# Substitutions in a minibinder against a BON domain protein

Our target was a BON domain-containing protein from Gammaproteobacteria.

Target sequence: NELQVMAPSSLLARNNDAWLTTKVKSQMIADASIPGSRIKVVTENGIVFLLGLVTQDEANRATNLVQGESGVQKIVKLFEYID

Starting binder sequence: GLEAILAVFRELRDAAIAAGVDGPYADRVARLGSRVVRGEMEEPLSPEEILATFRAAARMFLDYAEEHGIRVDERRLSRDHERLTRRLEAILNQ

Folding the sequences together gives this model.
């Protein structure tokens, strides 16, 4: 029996890295050079997914901030660039 | 293969729409998943990372619904997600 037979709603809730997401979101909101309100952060198993409609420079700044946070194993950049 | 993995991501999009998630948002999330699966990232993703992307997509749908006060049939979406997760795992283990 693999993990797939667990109740689906509890599985979705339990695989959320809420502490890391909160930490990253808080840092982005605190940094005026990063358009935190336009960047969506999702974490799974220490992998940080970054989404948003941003410039390449904004994406680079957000990525650098996330790379500096403990607990991040990998960053997957899913930005859509406006420039 | 690749087409089988992409089909699972499309079915998750369809399941989210059926559960009440906004169609344009579901399409956007599916497009992002497609980019990941097609290897349009700097480095190829491992099977574990592809599964993590699939779960991240489901999380995005739930987060969106919560943020916008959209009533989503969470039991239906969770059931479909679990079925699709099992299918994705089988594909990735081939």
């Amino acid at each position: 029996n693999e993990l797939q037979v667990m109740a689906p709603s509890s599985l979705l809730a339990r695989n959320n890295d809420a502490w890391l997401t909160t930490k990253v979101k808080s840092q982005m909101i605190a940094d005026a050079s990063i358009p935190g309100s336009r960047i969506k952060v999702v974490t799974e198993n220490g992998i940080v997914f970054l989404l948003g409609l941003v410039t390449q420079d904004e994406a680079n700044r957000a990525t650098n901030l996330v790379q500096g946070e403990s607990g991040v194993q990998k960053i997957v950049k899913l930005f859509e660039y406006i420039d | 293969g690749l087409e089988a993995i992409l089909a699972v991501f499309r079915e998750l999009r369809d399941a989210a729409i059926a559960a009440g998630v906004d169609g344009p948002y579901a399409d956007r999330v599916a497009r992002l998943g497609s980019r990941v699966v097609r290897g349009e990232m700097e480095e190829p993703l491992s099977p574990e990372e592809i599964l993590a992307t699939f779960r991240a997509a489901a999380r995005m749908f739930l987060d969106y619904a919560e943020e916008h006060g959209i009533r989503v049939d969470e039991r239906r979406l969770s059931r479909d997600h679990e079925r699709l997760t099992r299918r994705l795992e089988a594909i990735l283990n081939q």

Every structure and binding effect here was inferred by computation, not observed in an experiment.

## Round 1: Positions 42 and 67

We began with two substitutions in the binder, tyrosine in place of Glu42 and methionine in place of Glu67. Together they were expected to reduce affinity, so the starting sequence remained the working design.

Glu42, in a loop, had formed a salt bridge with the target's Lys77, while Glu67, on helix 3, had no regular partner. The variant could not be placed reliably on the target. Losing the charge pair was a plausible cause, but the two substitutions could not be judged separately.

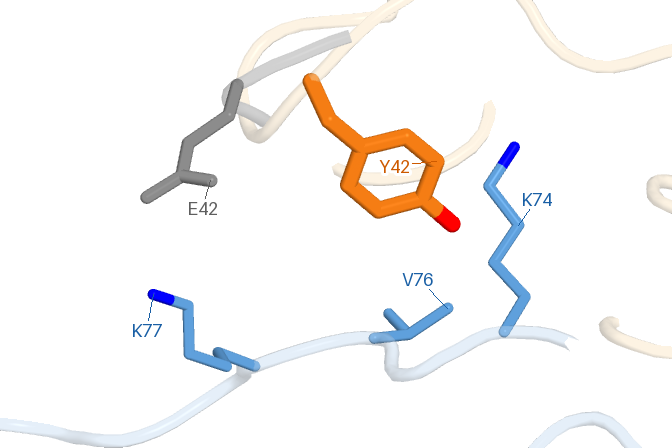
Tyrosine (orange) in place of the binder's Glu42 (gray), with target residues Lys74, Val76 and Lys77 in blue. Here and below, any dashes link polar atoms that lie close in one sampled model; some don't hold up in repeat predictions, and the text doesn't count them.

## Round 2: Position 89

Next came asparagine in place of the binder's Glu89, on helix 4. Affinity was expected to stay about the same, and the substitution was dropped.

Neither side chain held on to the target. Elsewhere, binder Arg55 gained a salt bridge with target Glu44 and binder Thr85 met target Pro8, while binder Leu32 left target Leu51, with no evident net benefit.

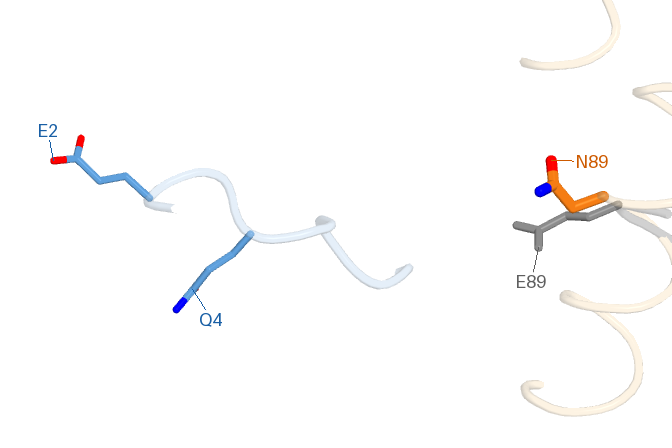
Asparagine in place of Glu89, with the target's Glu2 and Gln4.

## Round 3: Position 42

Back in the binder's loop, arginine in place of Glu42 was expected to reduce affinity, and it was set aside.

Where glutamate had paired with the target's Lys77, there was now no dependable model of the complex. Arginine would bring a positive charge toward a lysine, so attraction had probably given way to repulsion.

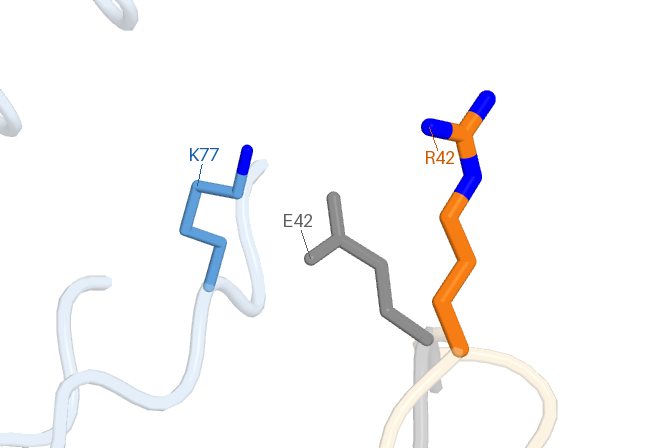
Arginine in place of Glu42, with the target's Lys77.

## Round 4: Position 64

On the binder's helix 3, histidine went in place of Tyr64. This was expected to enhance affinity, and it entered the working design.

Tyrosine had made no consistent contact, and histidine only grazed the target's Lys40. Binder Arg59 gained a hydrogen bond to the backbone of target Leu11, but binder Asp63 lost its salt bridge with Lys40. That exchange did not clearly explain the gain.

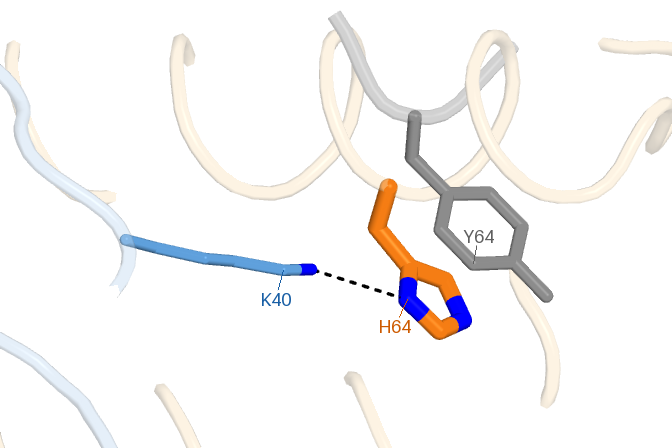
Histidine in place of Tyr64, with the target's Lys40.

## Round 5: Position 42

What about aspartate in place of the binder's Glu42? It was expected to leave affinity much as it was, so glutamate stayed.

In the model of this working design, Glu42 had no persistent partner, whereas aspartate formed a salt bridge with the target's Lys77. Set beside the arginine result, this suggested that charge mattered more here than side-chain length or a permanently formed bridge.

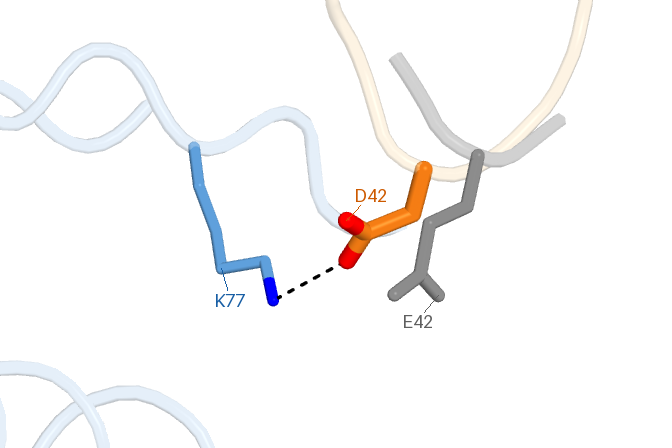
Aspartate in place of Glu42, with the target's Lys77.

## Round 6: Position 46

Aspartate in place of Ser46, another loop residue of the binder, made no appreciable difference to expected affinity and was not kept.

Neither residue engaged the target, so the added charge apparently had nothing to pair with. The binder's Met41 stopped resting against target Lys77, at no obvious cost.

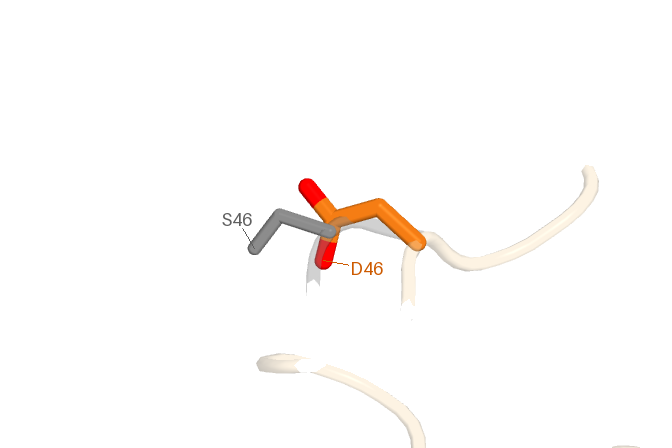
Aspartate in place of Ser46, with no target residue near enough to show.

## Round 7: Position 32

We then came to the binder's helix 2, with glutamine in place of Leu32. It was expected to enhance affinity greatly and was carried forward.

Leucine had lain against the target's Leu51 and Leu78. Glutamine kept the contact with Leu78 and hydrogen-bonded to the backbone of target Leu78 and Phe79. An amide can satisfy exposed backbone groups on a strand, which leucine cannot do, and this may have contributed. The surrounding fit changed too: binder Tyr25, Val36 and Met60 settled against target Leu51, Leu78 and Lys40, respectively, while binder Met41 eased away from target Lys77.

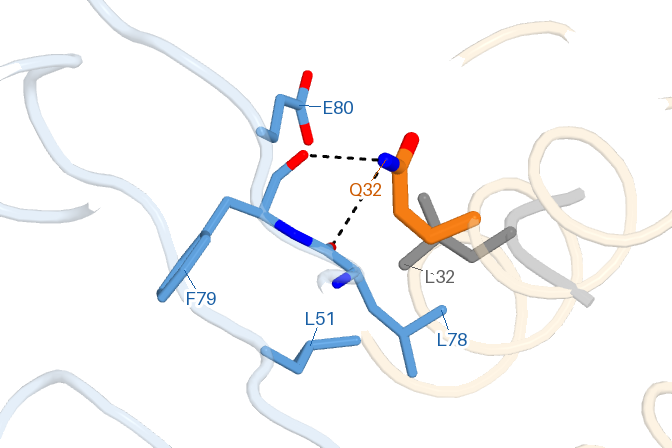
Glutamine in place of Leu32, with the target's Leu51, Leu78, Phe79 and Glu80.

## Round 8: Position 41

Glutamate in place of Met41, in the binder's loop, was expected to enhance affinity, and the working design took it on.

Methionine had only brushed the target's Lys77 and Phe79, and glutamate made no lasting contact, so direct interactions offered no explanation. Perhaps an acid suited an exposed position near a lysine better than a greasy side chain did.

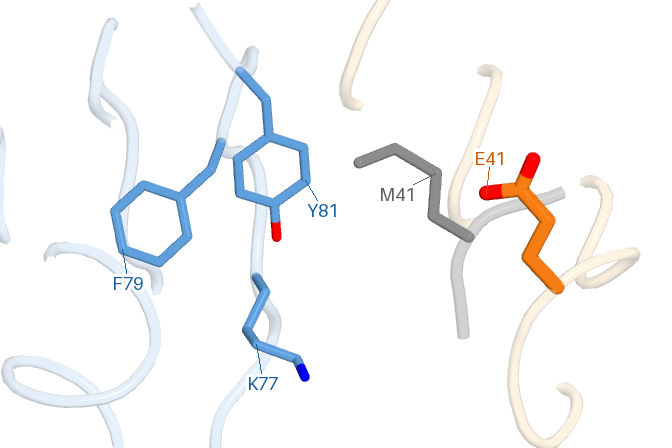
Glutamate in place of Met41, with the target's Lys77, Phe79 and Tyr81.

## Round 9: Positions 32 and 60

Here the binder received leucine in place of Gln32 and, on helix 3, isoleucine in place of Met60. The pair was expected to reduce affinity and was discarded.

By now Gln32 was modelled against target Leu51 and Leu78 without its earlier hydrogen bonds; leucine touched Leu78 and Glu80 instead. Met60 had spanned the target's Lys40, Val42, Phe49, Leu51 and Leu78, and the shorter, branched isoleucine missed Phe49 and Leu78. Binder Tyr25 also left Leu51, and binder Arg31 lost its salt bridge with Glu80. Looser packing may have been responsible, though neither substitution could be singled out.

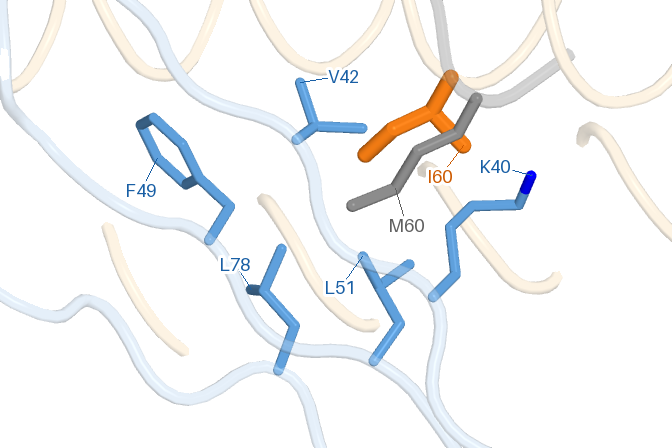
Isoleucine in place of Met60, with the target's Lys40, Val42, Phe49, Leu51 and Leu78.

## Round 10: Positions 32 and 36

Leucine in place of Gln32 came up again, now with alanine in place of Val36, also on the binder's helix 2. Expected affinity was essentially unchanged, and neither was retained.

Leucine kept target Leu78 but not Leu51, and alanine scarcely reached target Val76 and Leu78, where valine had nestled. Binder Asp63 regained its salt bridge with target Lys40, possibly compensating. So the advantage of glutamine over leucine seemed to depend on its surroundings.

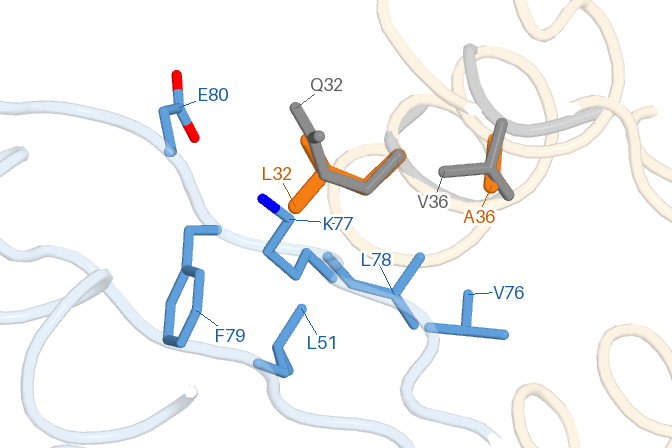
Leucine in place of Gln32 and alanine in place of Val36, with target residues including Leu51, Val76 and Leu78.

## Round 11: Positions 36 and 67

This round put histidine in place of the binder's Val36 and arginine in place of its Glu67. The combination was expected to reduce affinity sharply, and the working design stood.

Val36 had sat against the target's Val76 and Leu78, and Glu67 had by this stage formed a salt bridge with target Lys40. Afterward, no trustworthy arrangement of the complex emerged. A larger, polar ring on a hydrophobic patch could have been the cause, as could a reversed charge facing lysine, or both.

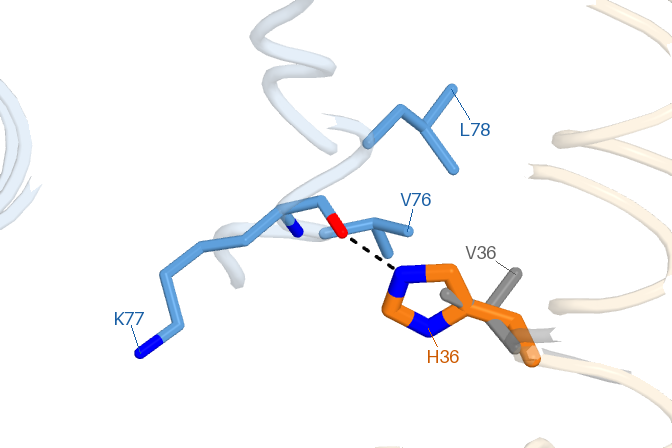
Histidine in place of Val36, with the target's Val76, Lys77 and Leu78.

## Round 12: Positions 28 and 81

This round put phenylalanine in place of Arg28, on the binder's helix 2, and lysine in place of His81, on helix 4. Together they were expected to enhance affinity, and both joined the working design.

Arginine had formed a salt bridge with the target's Glu80. Phenylalanine lay across target Leu51, Gly52 and Glu80, plausibly because glycine leaves room for a flat ring. His81 had touched target Leu11, whereas lysine found no regular partner. The binder also shifted on the target, and its Met60 lost contact with target Phe49, so the ring alone could not be credited.

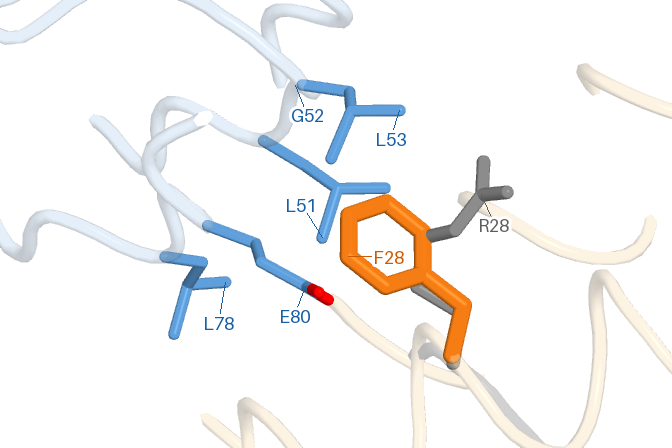
Phenylalanine in place of Arg28, with target residues including Leu51, Gly52 and Glu80.

## Round 13: Position 67

With tyrosine in place of the binder's Glu67, affinity was expected to hold roughly steady. Glutamate remained.

The salt bridge with target Lys40 disappeared, and tyrosine established nothing to replace it. That bridge therefore looked dispensable, although removing a charge is a milder change than reversing it.

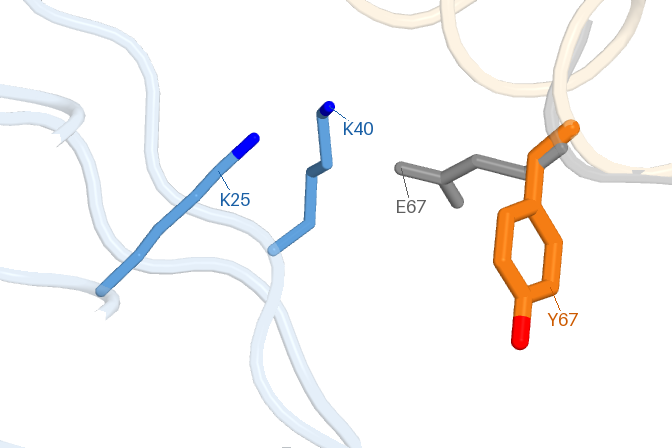
Tyrosine in place of Glu67, with the target's Lys25 and Lys40.

## Round 14: Positions 32 and 63

Methionine in place of the binder's Gln32 arrived with tyrosine in place of Asp63, on helix 3. They were expected to reduce affinity and were left behind.

Methionine preserved the contacts with target Leu51 and Leu78 and added Glu80. Aspartate had leaned on target Lys40, whereas tyrosine met target Val42, and binder Met60 lost Lys40 as well. The cost may have come from the missing amide, the disturbance around Lys40, or both.

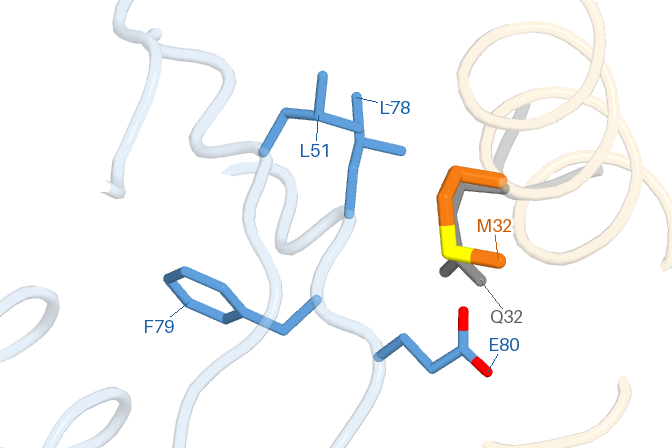
Methionine in place of Gln32, with the target's Leu51, Leu78, Phe79 and Glu80.

## Round 15: Position 64

Glutamine in place of the binder's His64 was expected to have little effect on affinity, so histidine stayed.

The faint contact with target Lys40 vanished, and binder Met60 slipped off target Leu78. Since glutamine served about as well, the gain in round 4 may have owed more to removing tyrosine than to anything particular about histidine.

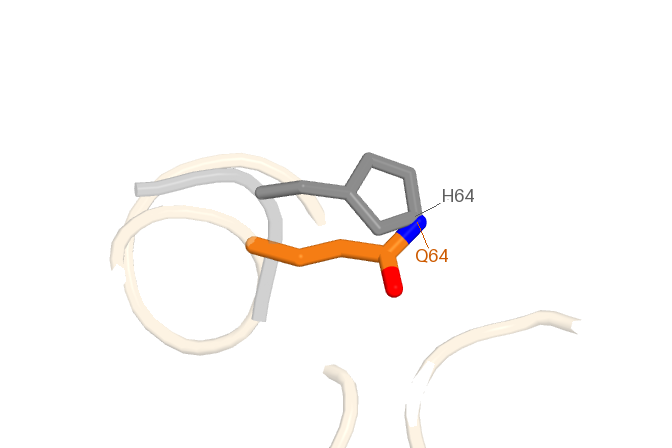
Glutamine in place of His64, with no target residue close enough to appear.

## Round 16: Position 60

Isoleucine in place of the binder's Met60 returned, this time alone. Expected affinity hardly moved, and methionine was retained.

Isoleucine held the target's Lys40 and Val42 but gave up Leu51 and Leu78. Binder Arg35 gained a hydrogen bond to the backbone of target Phe79, while binder Ala56 lost Val42. This hinted that isoleucine alone had not caused the loss in round 9, though the working design had changed since then.

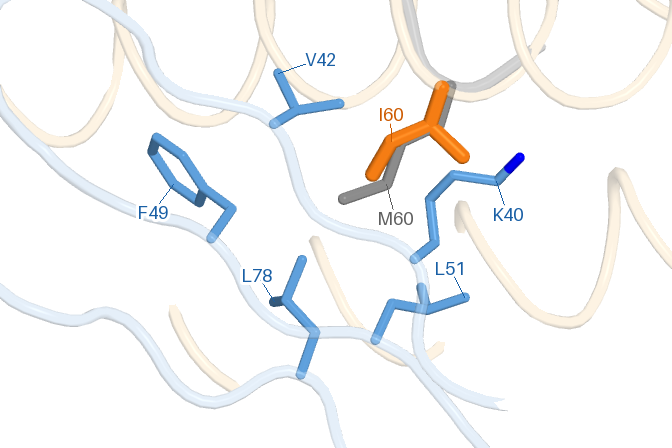
Isoleucine in place of Met60, with the target's Lys40, Val42, Phe49, Leu51 and Leu78.

## Round 17: Position 60

At the same binder position, tryptophan in place of Met60 was expected to reduce affinity greatly. It was not adopted.

Tryptophan kept all of methionine's partners and added the target's Phe49 and Leu50. Hydrogen bonds also appeared from binder Gln32 to target Glu80 and from binder Arg35 to the backbone of target Phe79, while binder Asp63 lost target Lys40. These contacts did not explain so large a loss; the rigid ring may have crowded a space that accommodated methionine or isoleucine.

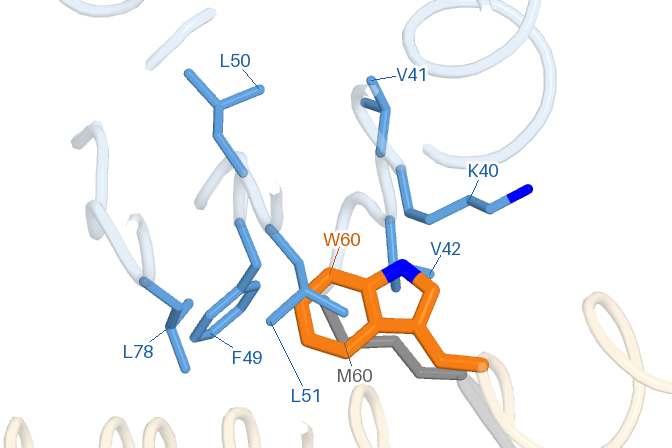
Tryptophan in place of Met60, with target residues including Lys40, Val42, Phe49, Leu50 and Leu51.

## What the predictions favored

The best design overall came from round 12: GLEAILAVFRELRDAAIAAGVDGPYADFVARQGSRVVRGEEEEPLSPEEILATFRAAARMFLDHAEEHGIRVDERRLSRDKERLTRRLEAILNQ

It carried Phe28, Gln32, Glu41, His64 and Lys81, which together were expected to enhance affinity greatly over the start. Its interface was modelled with confidence.

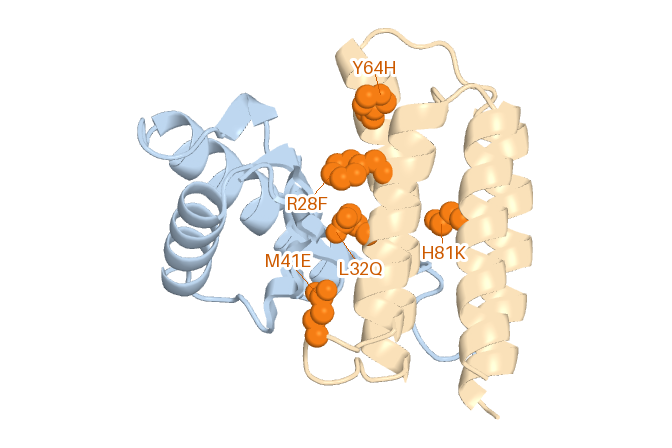
The whole final complex, with the target in pale blue, the binder in pale orange and the substituted side chains as orange spheres.

So what did this target want? The predictions favored covering the hydrophobic face of its strands with two helices. From binder helix 2, Tyr25 and Phe28 laid aromatic rings on target Leu51, Gln32 met Leu51 and Leu78, and the compact, nonpolar Val36 covered Val76 and Leu78. Glutamine at 32 brought the one large gain, although its backbone hydrogen bonds did not persist and leucine matched it when paired with Ala36.

From helix 3, the small Ala52, Thr53 and Ala56 fitted against target Phe49, while Met60 reached target Lys40, Val42, Leu51 and Leu78. A medium-sized hydrophobic side chain was favored at 60, and a polar one smaller than tyrosine at 64.

Around that core, the models favored complementary charges: binder Arg31 with target Glu80, binder Arg59 with target Glu44, and binder Glu42, Glu49 and Glu67 with target Lys77, Lys74 and Lys40, respectively. Either acid served at 42, the bridge from 67 was expendable, and the other pairs were never directly tested.

The predictions argued against arginine at 42, tryptophan at 60, and histidine at 36 combined with arginine at 67. Throughout, a side chain's size and charge appeared to matter more than how much of the target it touched.